A surface built largely from strands sets a binder a mixed chemical problem: charged side chains, greasy patches and exposed backbone lie close together, and each calls for a different partner. The site here belongs to a lipocalin from Ascaridoidea roundworms, and the binder is a 65-residue minibinder. All structures are computed rather than measured, so read every effect on binding as a prediction.

Target sequence: MRMLLASIICLMMVLESSSPCKIMLTIISKTVNPFLFQAIVPAIRVKTAITEFVYKEQTRVTVVEGMKCHEKRWILKTWKKLGSQWVAAKERRMKLDGNGRLNITVFDNYVPILYSRMGIVCSFGPC

Starting binder: MTYEEYAKLSESELINIIMENASSKSAFVEEGGVEVKFKKTEEIAIIFEVLDKRYFNLDDDDDDQ

Modelled complex:
């Protein structure tokens, strides 16, 4: 009886590790400087809408949902405003997977930092 | 311009063309960042295709032989 239950639990855990991802991204501005943000998820050919942040402490929530999102590295990109023009600022690549929440914070250097996460596995990059 | 002509532009040049063609932004600033919405023109479609190819076709050095 317990061996059967342990096998079912183990099988279900394997299914979850190889199954859909659902990641709630919260982007948080910690800079007074304007920037654009986009997340690109090549494994499922998804990209988030380009989002403009103009005030410190602004946040935006978006959800990425798919299958095997971690098979390729995600690309997190920022653009900074230089005068009236947008210029590529920073790019970070890492594998992300799981079902949960991820807070990405952008400071004055425009680097998108994985500030906190719950239920998310990060590997193969700056975590 | 053609796909090949857009494909020669830098990411910064492409993003600026996209941002100049933004169709609307909320005039009311919410607590969060503002999603940029774009006109559905042939130019914008081609630019997004260029960007997609750069990101989706150059995804992992380990897959290069």
């Amino acid at each position: 009886m317990r061996m059967l239950l342990a096998s079912i639990i183990c099988l279900m855990m394997v299914l979850e590790s190889s199954s859909p991802c659902k990641i709630m991204l919260t982007i948080i501005s910690k800079t007074v400087n304007p920037f654009l943000f986009q997340a690109i998820v090549p494994a499922i050919r998804v990209k988030t809408a380009i989002t403009e942040f103009v005030y410190k402490e602004q946040t935006r929530v978006t959800v990425v949902e798919g299958m095997k999102c971690h098979e390729k590295r995600w690309i997190l990109k920022t653009w900074k405003k230089l005068g009236s023009q947008w210029v590529a600022a920073k790019e970070r690549r890492m594998k992300l997977d799981g079902n949960g929440r991820l807070n990405i914070t952008v400071f004055d250097n425009y680097v998108p930092i994985l500030y906190s996460r719950m239920g998310i596995v990060c590997s193969f990059g700056p975590c | 311009m053609t796909y090949e002509e857009y494909a020669k532009l830098s990411e910064s040049e492409l993003i600026n063309i996209i941002m100049e063609n933004a169709s609307s932004k909320s005039a009311f600033v919410e607590e969060g960042g503002v999603e940029v919405k774009f006109k559905k023109t042939e130019e914008i479609a081609i630019i997004f295709e260029v960007l997609d190819k750069r990101y989706f076709n150059l995804d992992d050095d380990d897959d290069d032989q």

The binder initially meets the target mainly through helix 2, helix 3 and the long loop between them, and it ends in an acidic tail. Every change is made to the binder, and each design is compared with the parent sequence, meaning the best design so far.

## Design 1

Is Glu11Gln with Asn16Gln predicted to enhance affinity, reduce it or leave it alone?

It is predicted to reduce affinity. In the parent's helix 2, Glu11 forms a salt bridge with target Lys77 and rests against target Trp79, while Asn16 hydrogen-bonds to target Gln85 and the backbone of target Trp86. The variant cannot be placed reliably. Either the lost charge at 11 or the longer amide at 16 could be responsible.

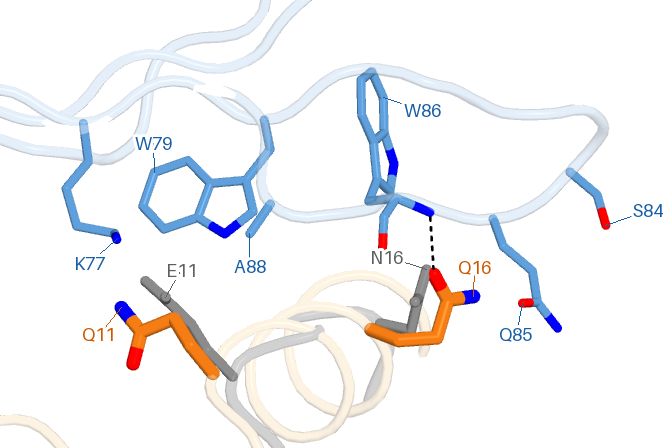
Glu11Gln and Asn16Gln, with old side chains gray, new ones orange, and target residues including Lys77, Trp79, Gln85 and Trp86 blue. Dashes in these pictures mark polar contacts in a single prediction; the description keeps to bonds found in a majority of the models.

## Design 2

How does predicted affinity respond to Gly32Leu with Phe48Ala?

It rises, and both changes carry forward. Loop residue 32 loses its backbone hydrogen bond to target Gln58, while residue 48 in helix 3 only grazes target Lys47 before and after. The binder shifts, giving up further loop hydrogen bonds but bringing its Ile18 against target Ile50 and its Tyr55 and Phe56 against target Lys47. The new packing may outweigh the lost bonds.

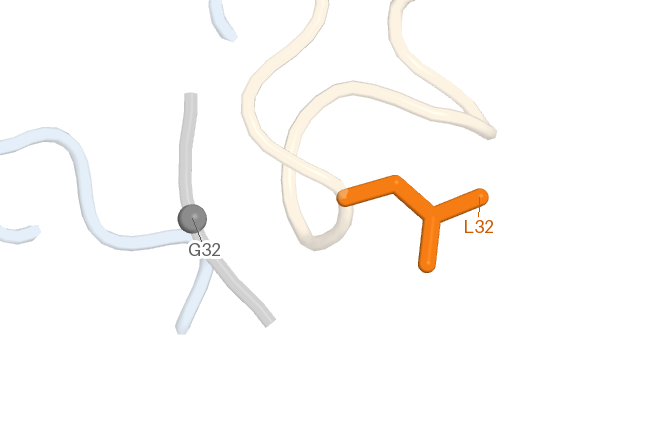
Gly32Leu, with the old binder laid onto the new pose.

## Design 3

Would Glu30Arg with Asn57Asp make the binder better?

Probably, yes: predicted binding improves, and this becomes the parent sequence. In helix 3, Asp57 forms a salt bridge with target Arg45 where asparagine offers only a hydrogen bond, and binder Tyr55 gains contact with target Lys77. Loop residue 30 has no steady partner in either form. The charge pairing is a plausible explanation, though neither change is tested alone.

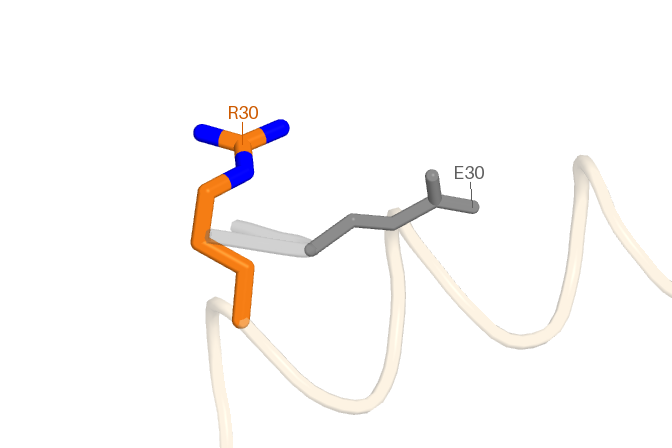
Glu30Arg, with the earlier binder superimposed on the new pose.

## Design 4

Is predicted binding enhanced by Asp52Ala?

No, it is greatly diminished. Asp52 in the binder's helix 3 forms a salt bridge with target Lys47, and with alanine there the model finds no dependable arrangement of the complex. A methyl group cannot balance the lysine's positive charge, which suggests that this pairing anchors the helix.

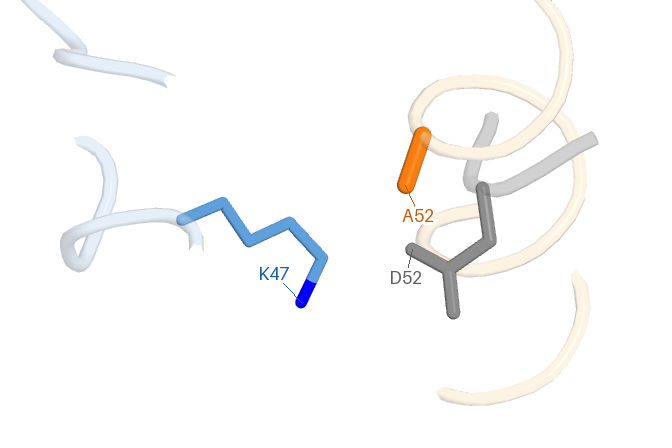
Asp52Ala beside target Lys47.

## Design 5

Does the Phe56His variant hold the target more tightly?

Seemingly not; its predicted grip loosens. Phe56 in helix 3 nestles among target Ile40, Pro42, Arg45, Val46 and Lys47. Histidine hydrogen-bonds to target Arg45 and, through its backbone, to target Lys72, but it packs only against the arginine. The binder shifts and loses salt bridges to target Arg45 and Arg93. A smaller, polar ring appears to cover this patch poorly.

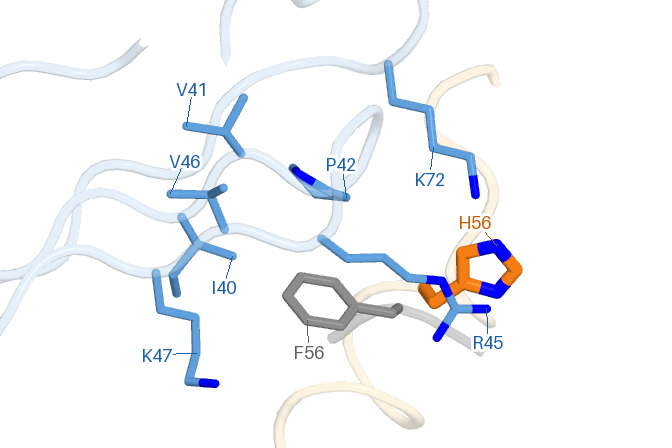
Phe56His among target Ile40, Pro42, Arg45, Val46, Lys47 and Lys72.

## Design 6

Would one expect Ser12Gln, Ile18Leu and Asp64Glu together to weaken binding relative to the parent sequence?

No, better binding is expected, and all three are kept. In helix 2, residue 12 trades a hydrogen bond to the backbone of target Ala88 for packing against target Val87, and residue 18 loses its faint contact with target Ile50. Tail residue 64 stays unengaged. Meanwhile, the backbone of binder residues 30 to 32 gains hydrogen bonds to target Gln58 and Thr59. These may help, but no single change can take the credit.

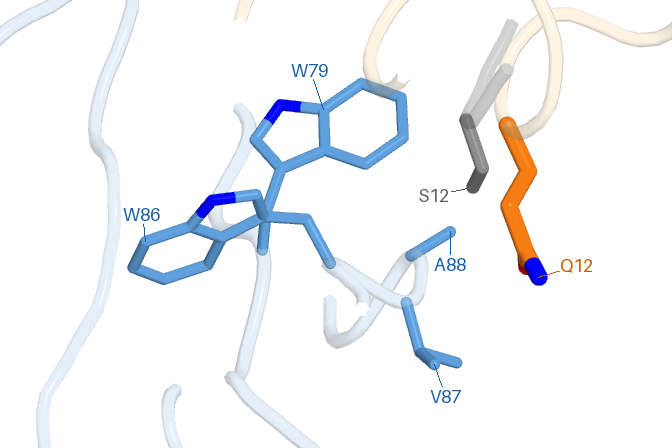
Ser12Gln near target Trp79, Trp86, Val87 and Ala88.

## Design 7

Does the prediction class Val36Pro with Val50Ala as affinity-enhancing, affinity-reducing or affinity-neutral?

It classes the pair as strongly affinity-reducing. The loop's Val36 lies against target Ile50 and pairs with it backbone to backbone, whereas binder Val50 in helix 3 has no lasting target contact. The variant yields no trustworthy pose. Proline lacks a backbone NH and could disrupt the pairing, although alanine at 50 might also unsettle the binder's fold.

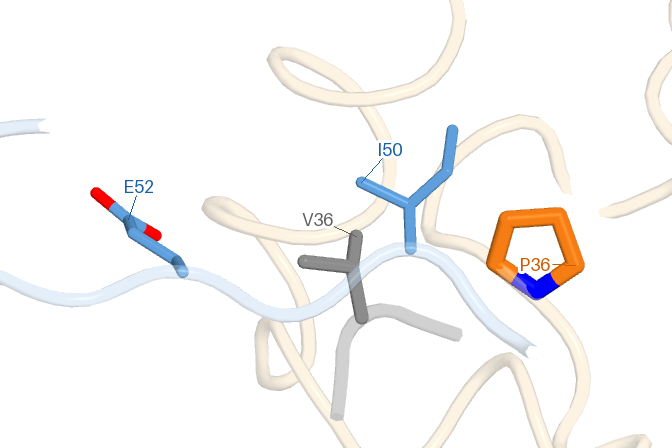
Val36Pro laid onto the earlier pose, beside target Ile50 and Glu52.

## Design 8

What happens to predicted affinity with Val34Gly and Asp59Ile?

It falls. Loop residue 34 keeps its backbone bond to target Glu52, and tail residue 59 has no steady partner in either model. Nearby, the loop gains contacts with target Glu52 and Arg60 but loses backbone bonds to target Gln58 and Thr59. Glycine's flexibility may allow this rearrangement, though the tail's lost charge could matter too.

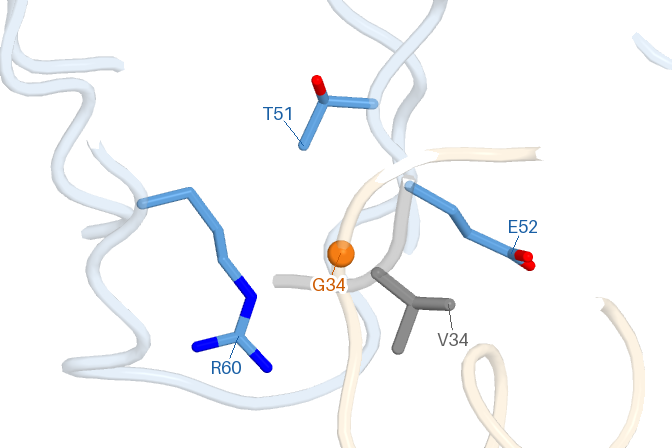
Val34Gly with target Thr51, Glu52 and Arg60.

## Design 9

Would Val34Gly with Val36Pro improve the binder?

Probably not; its predicted binding looks far worse. The pose shifts, and these loop residues let go of target Glu52 and Ile50, respectively. Backbone bonds to target Gln58 and Thr59 disappear too. Valine favors an extended backbone, so glycine and proline together probably make the loop a poor partner for the target's strands.

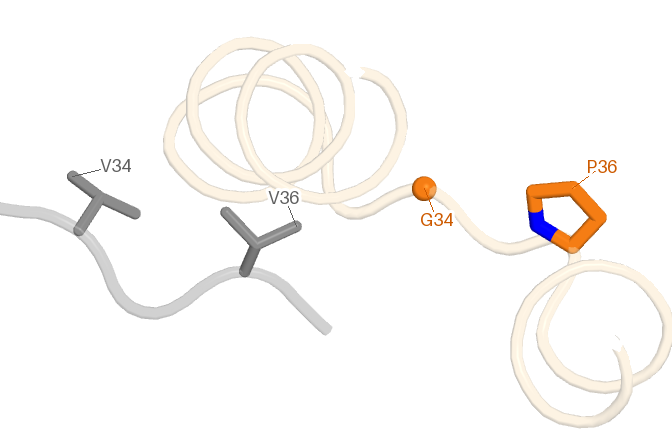
Val34Gly and Val36Pro, with the old binder overlaid on the new pose.

## Design 10

Do Gln12Glu and Phe56Leu enhance modeled binding?

No, they diminish it. In helix 2, Glu12 keeps contact with target Val87 and adds packing and a hydrogen bond with target Ala88. In helix 3, Leu56 still meets target Arg45 and Lys47 but misses Ile40, Pro42 and Val46. As with histidine, reduced coverage of this patch is the likelier cause, although the new charge at 12 cannot be excluded.

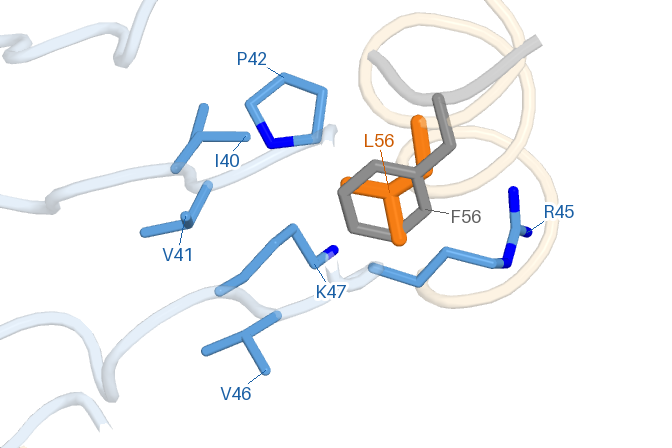
Phe56Leu among target Ile40, Pro42, Arg45, Val46 and Lys47.

## Design 11

Does Ser23Leu give the binder a tighter hold?

Seemingly yes: predicted binding strengthens, and Leu23 joins the parent sequence. Neither serine nor leucine at this loop position touches the target consistently, so the contacts do not explain the gain.

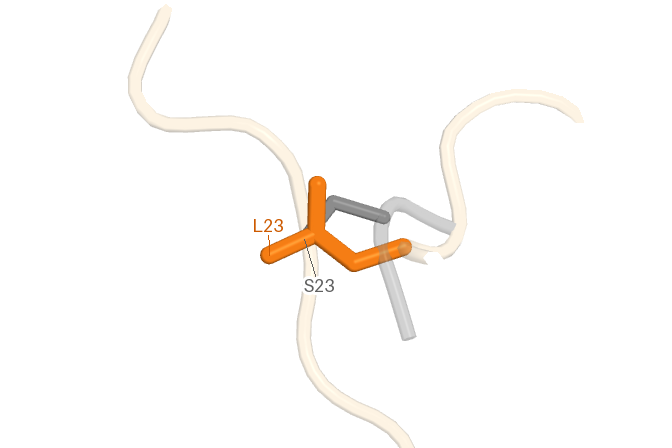
Ser23Leu in close-up.

## Design 12

Would one anticipate that Leu32Gly binds less well than the parent sequence?

Yes, much weaker binding is predicted. Restoring the original glycine removes this loop residue's backbone bond to target Gln58. Binder Phe28 also leaves target Tyr55, and binder Arg30 and Gly33 lose backbone bonds to target Gln58 and Arg60. Since Leu32 makes its contact through the backbone, its side chain probably helps by restraining the loop's shape.

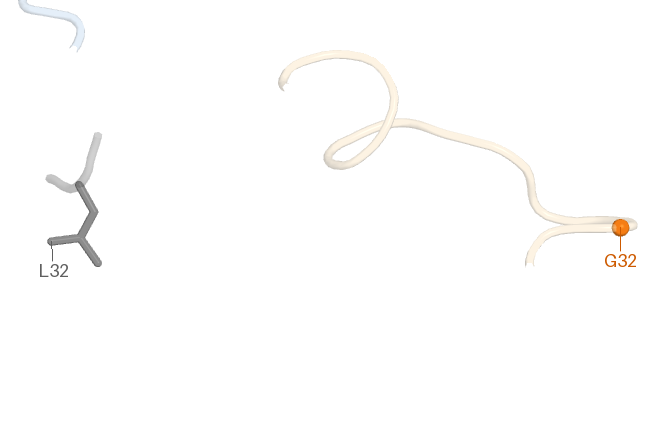
Leu32Gly, with the old binder laid onto the new pose.

## Design 13

Is Asp52Gln computed to be favorable, unfavorable or neutral for affinity?

It is computed to be strongly unfavorable. Glutamine in helix 3 still touches target Lys47 but cannot form the salt bridge, and binder Phe56 loses contact with the same lysine. Taken with the alanine result, this suggests that the position needs a negative charge, for which a neutral polar group is no substitute.

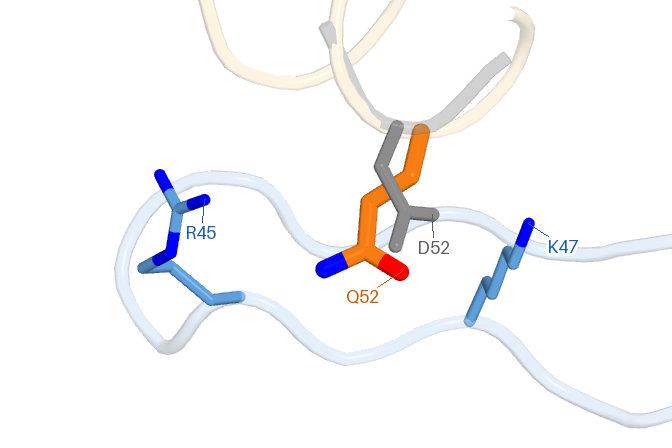
Asp52Gln beside target Arg45 and Lys47.

## Design 14

How do Leu32Gly and Val34Ile together affect predicted affinity?

It falls sharply. These loop residues lose their backbone bonds to target Gln58 and Glu52, and the neighboring losses match those of Leu32Gly alone. Glycine is enough to give a large drop, so the effect of isoleucine remains unclear, except that it offers no rescue.

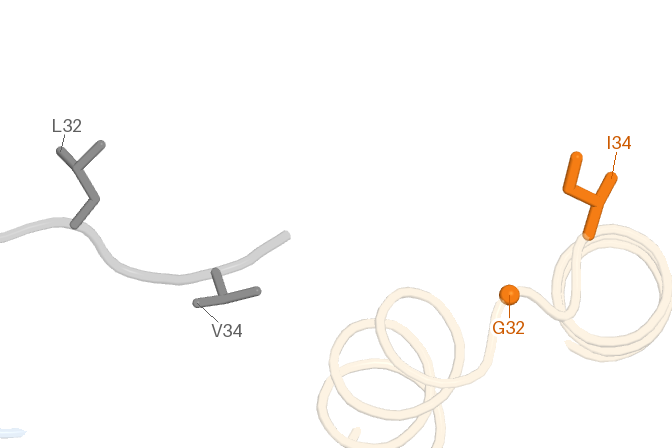
Leu32Gly and Val34Ile, with the earlier binder superimposed on the new pose.

## Design 15

Would Glu11Tyr make a better binder?

Probably not; binding looks far worse in the prediction. Glu11 in helix 2 pairs with target Lys77 while lying against target Trp79, and the tyrosine variant has no reliable docked position. An aromatic ring might seem a good neighbor for tryptophan, but it sacrifices the negative charge and may be too bulky here.

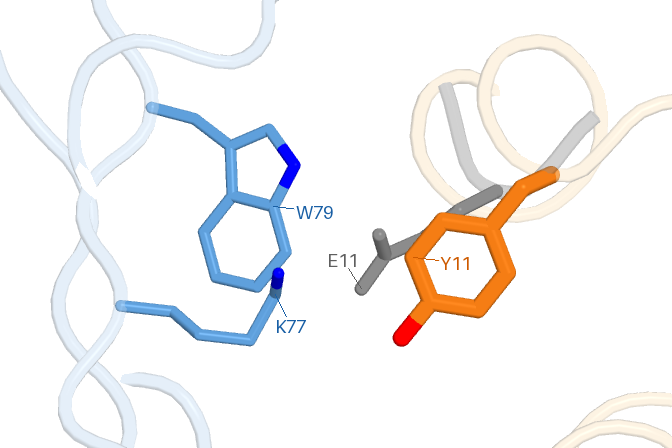
Glu11Tyr laid onto the earlier pose, with target Lys77 and Trp79.

## Design 16

Is computed binding enhanced by Asn16Glu with Glu31Ala?

No, it is diminished. Asn16 in helix 2 rests on target Trp86 and hydrogen-bonds to its backbone, whereas glutamate merely brushes target Gln85 and Trp86. Loop residue 31 keeps its backbone bond to target Thr59. Losing the short amide, which can donate a hydrogen bond as a carboxylate cannot, is a plausible cause, though it is not isolated.

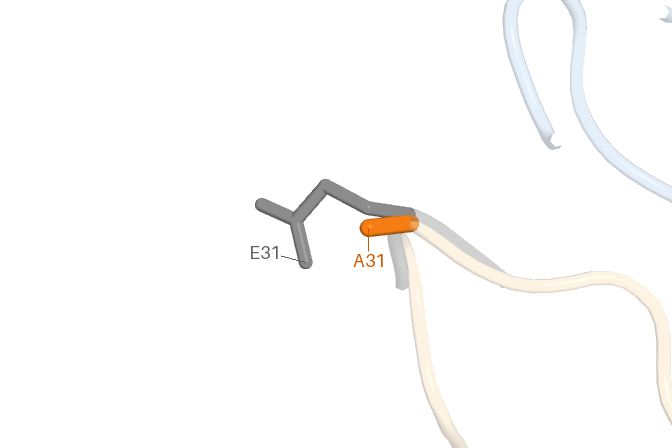
Glu31Ala in close-up.

## Design 17

Does the variant with Glu11Met and Val36Lys hold on more tightly?

Seemingly not; its predicted grip loosens greatly, and no convincing complex emerges. Methionine in helix 2 cannot keep the salt bridge to target Lys77, while lysine puts a long, charged chain where the loop's valine meets target Ile50. Either mismatch could account for the result.

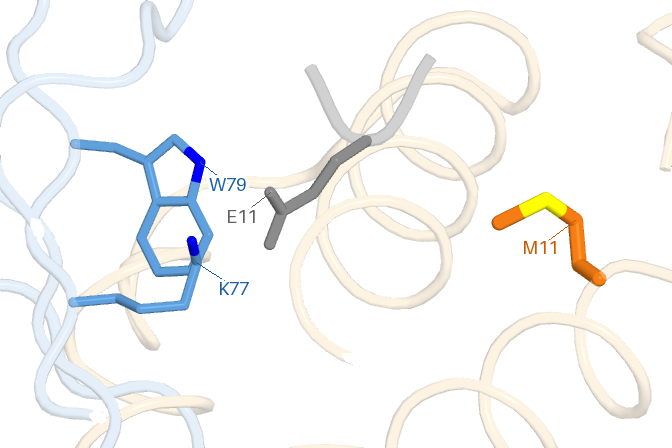
Glu11Met laid onto the earlier pose, near target Lys77 and Trp79.

## Design 18

Would one expect weaker binding from Asp60Pro than from the parent sequence?

No, one would expect better binding, and the change is kept. Asp60 in the tail only skims target Arg73, and proline makes no steady contact. However, binder Asp59 gains a salt bridge to target Arg93, while binder Asp61 pairs with target Arg73 and leans on target Arg93. Proline's rigidity may turn its acidic neighbors toward these arginines.

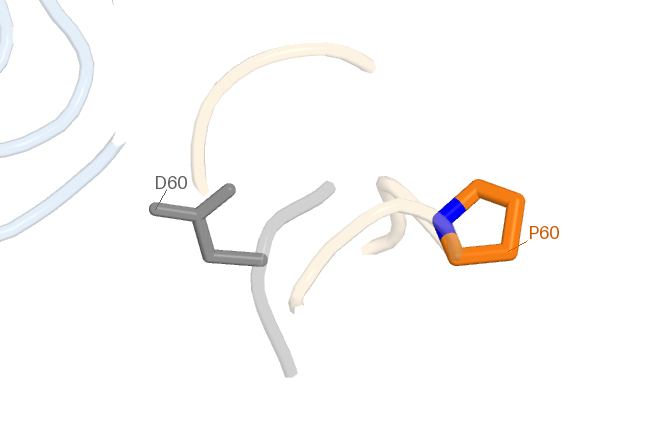
Asp60Pro, with the old binder overlaid on the new pose.

## Design 19

Is Val36Ile predicted to be affinity-enhancing, affinity-reducing or affinity-neutral?

It is predicted to be affinity-reducing. Isoleucine loses both the packing and the backbone bond that valine makes with target Ile50. The loop also loses contacts with target Glu52, Gln58 and Thr59, although binder Phe56 gains one with target Ile40. Even one extra carbon appears to disturb the loop's fit.

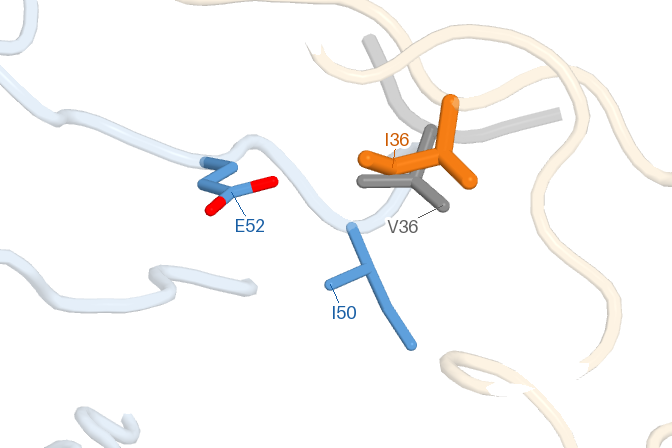
Val36Ile beside target Ile50 and Glu52.

## What the predictions favor

Design 18 is the best overall, with a confidently modeled interface and far better predicted binding than the start. It carries Ser12Gln, Ile18Leu, Ser23Leu, Glu30Arg, Gly32Leu, Phe48Ala, Asn57Asp, Asp60Pro and Asp64Glu.

Final binder: MTYEEYAKLSEQELINILMENALSKSAFVRELGVEVKFKKTEEIAIIAEVLDKRYFDLDPDDDEQ

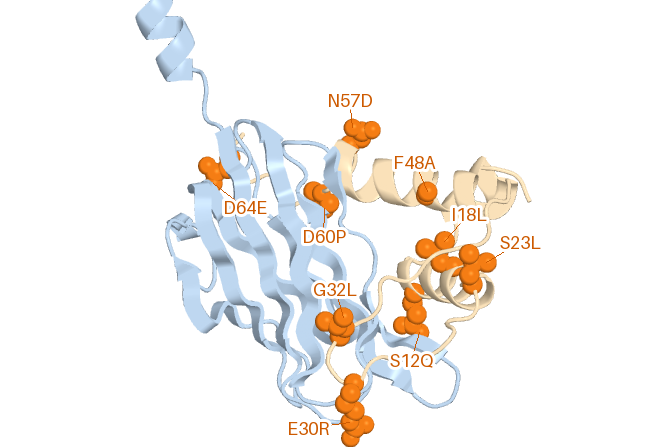
The final complex, with the target pale blue, the binder pale orange and side chains that differ from the start as orange spheres.

The predictions favor acidic side chains facing the target's lysines and arginines. The clearest cases are binder Asp52 with target Lys47 and binder Glu11 with target Lys77. Binder Asp57 adds a pairing with target Arg45, and the acidic tail, apparently helped by Pro60, reaches target Arg73, Arg93 and Lys95.

They also favor close packing. At binder position 56, phenylalanine's large nonpolar ring suits the patch around target Pro42 and Val46, and at 16 the short amide of asparagine seems to suit target Trp86. Binder Ile15, Met19 and Tyr55 supply further packing, though no design changes them.

In the loop, the predictions favor a backbone that pairs with target Ile50, Glu52 and Thr59, supported by the binder's Leu32, a compact Val36 and probably Val34. Leucine is also preferred to serine at 23, for reasons the contacts do not reveal.

On this evidence, avoid neutralizing binder positions 11 or 52, shrinking or polarizing the side chain at 56, enlarging 36, or putting glycine at 32. Glycine at 34 and proline at 36 also look unfavorable, though both are tested only alongside other changes.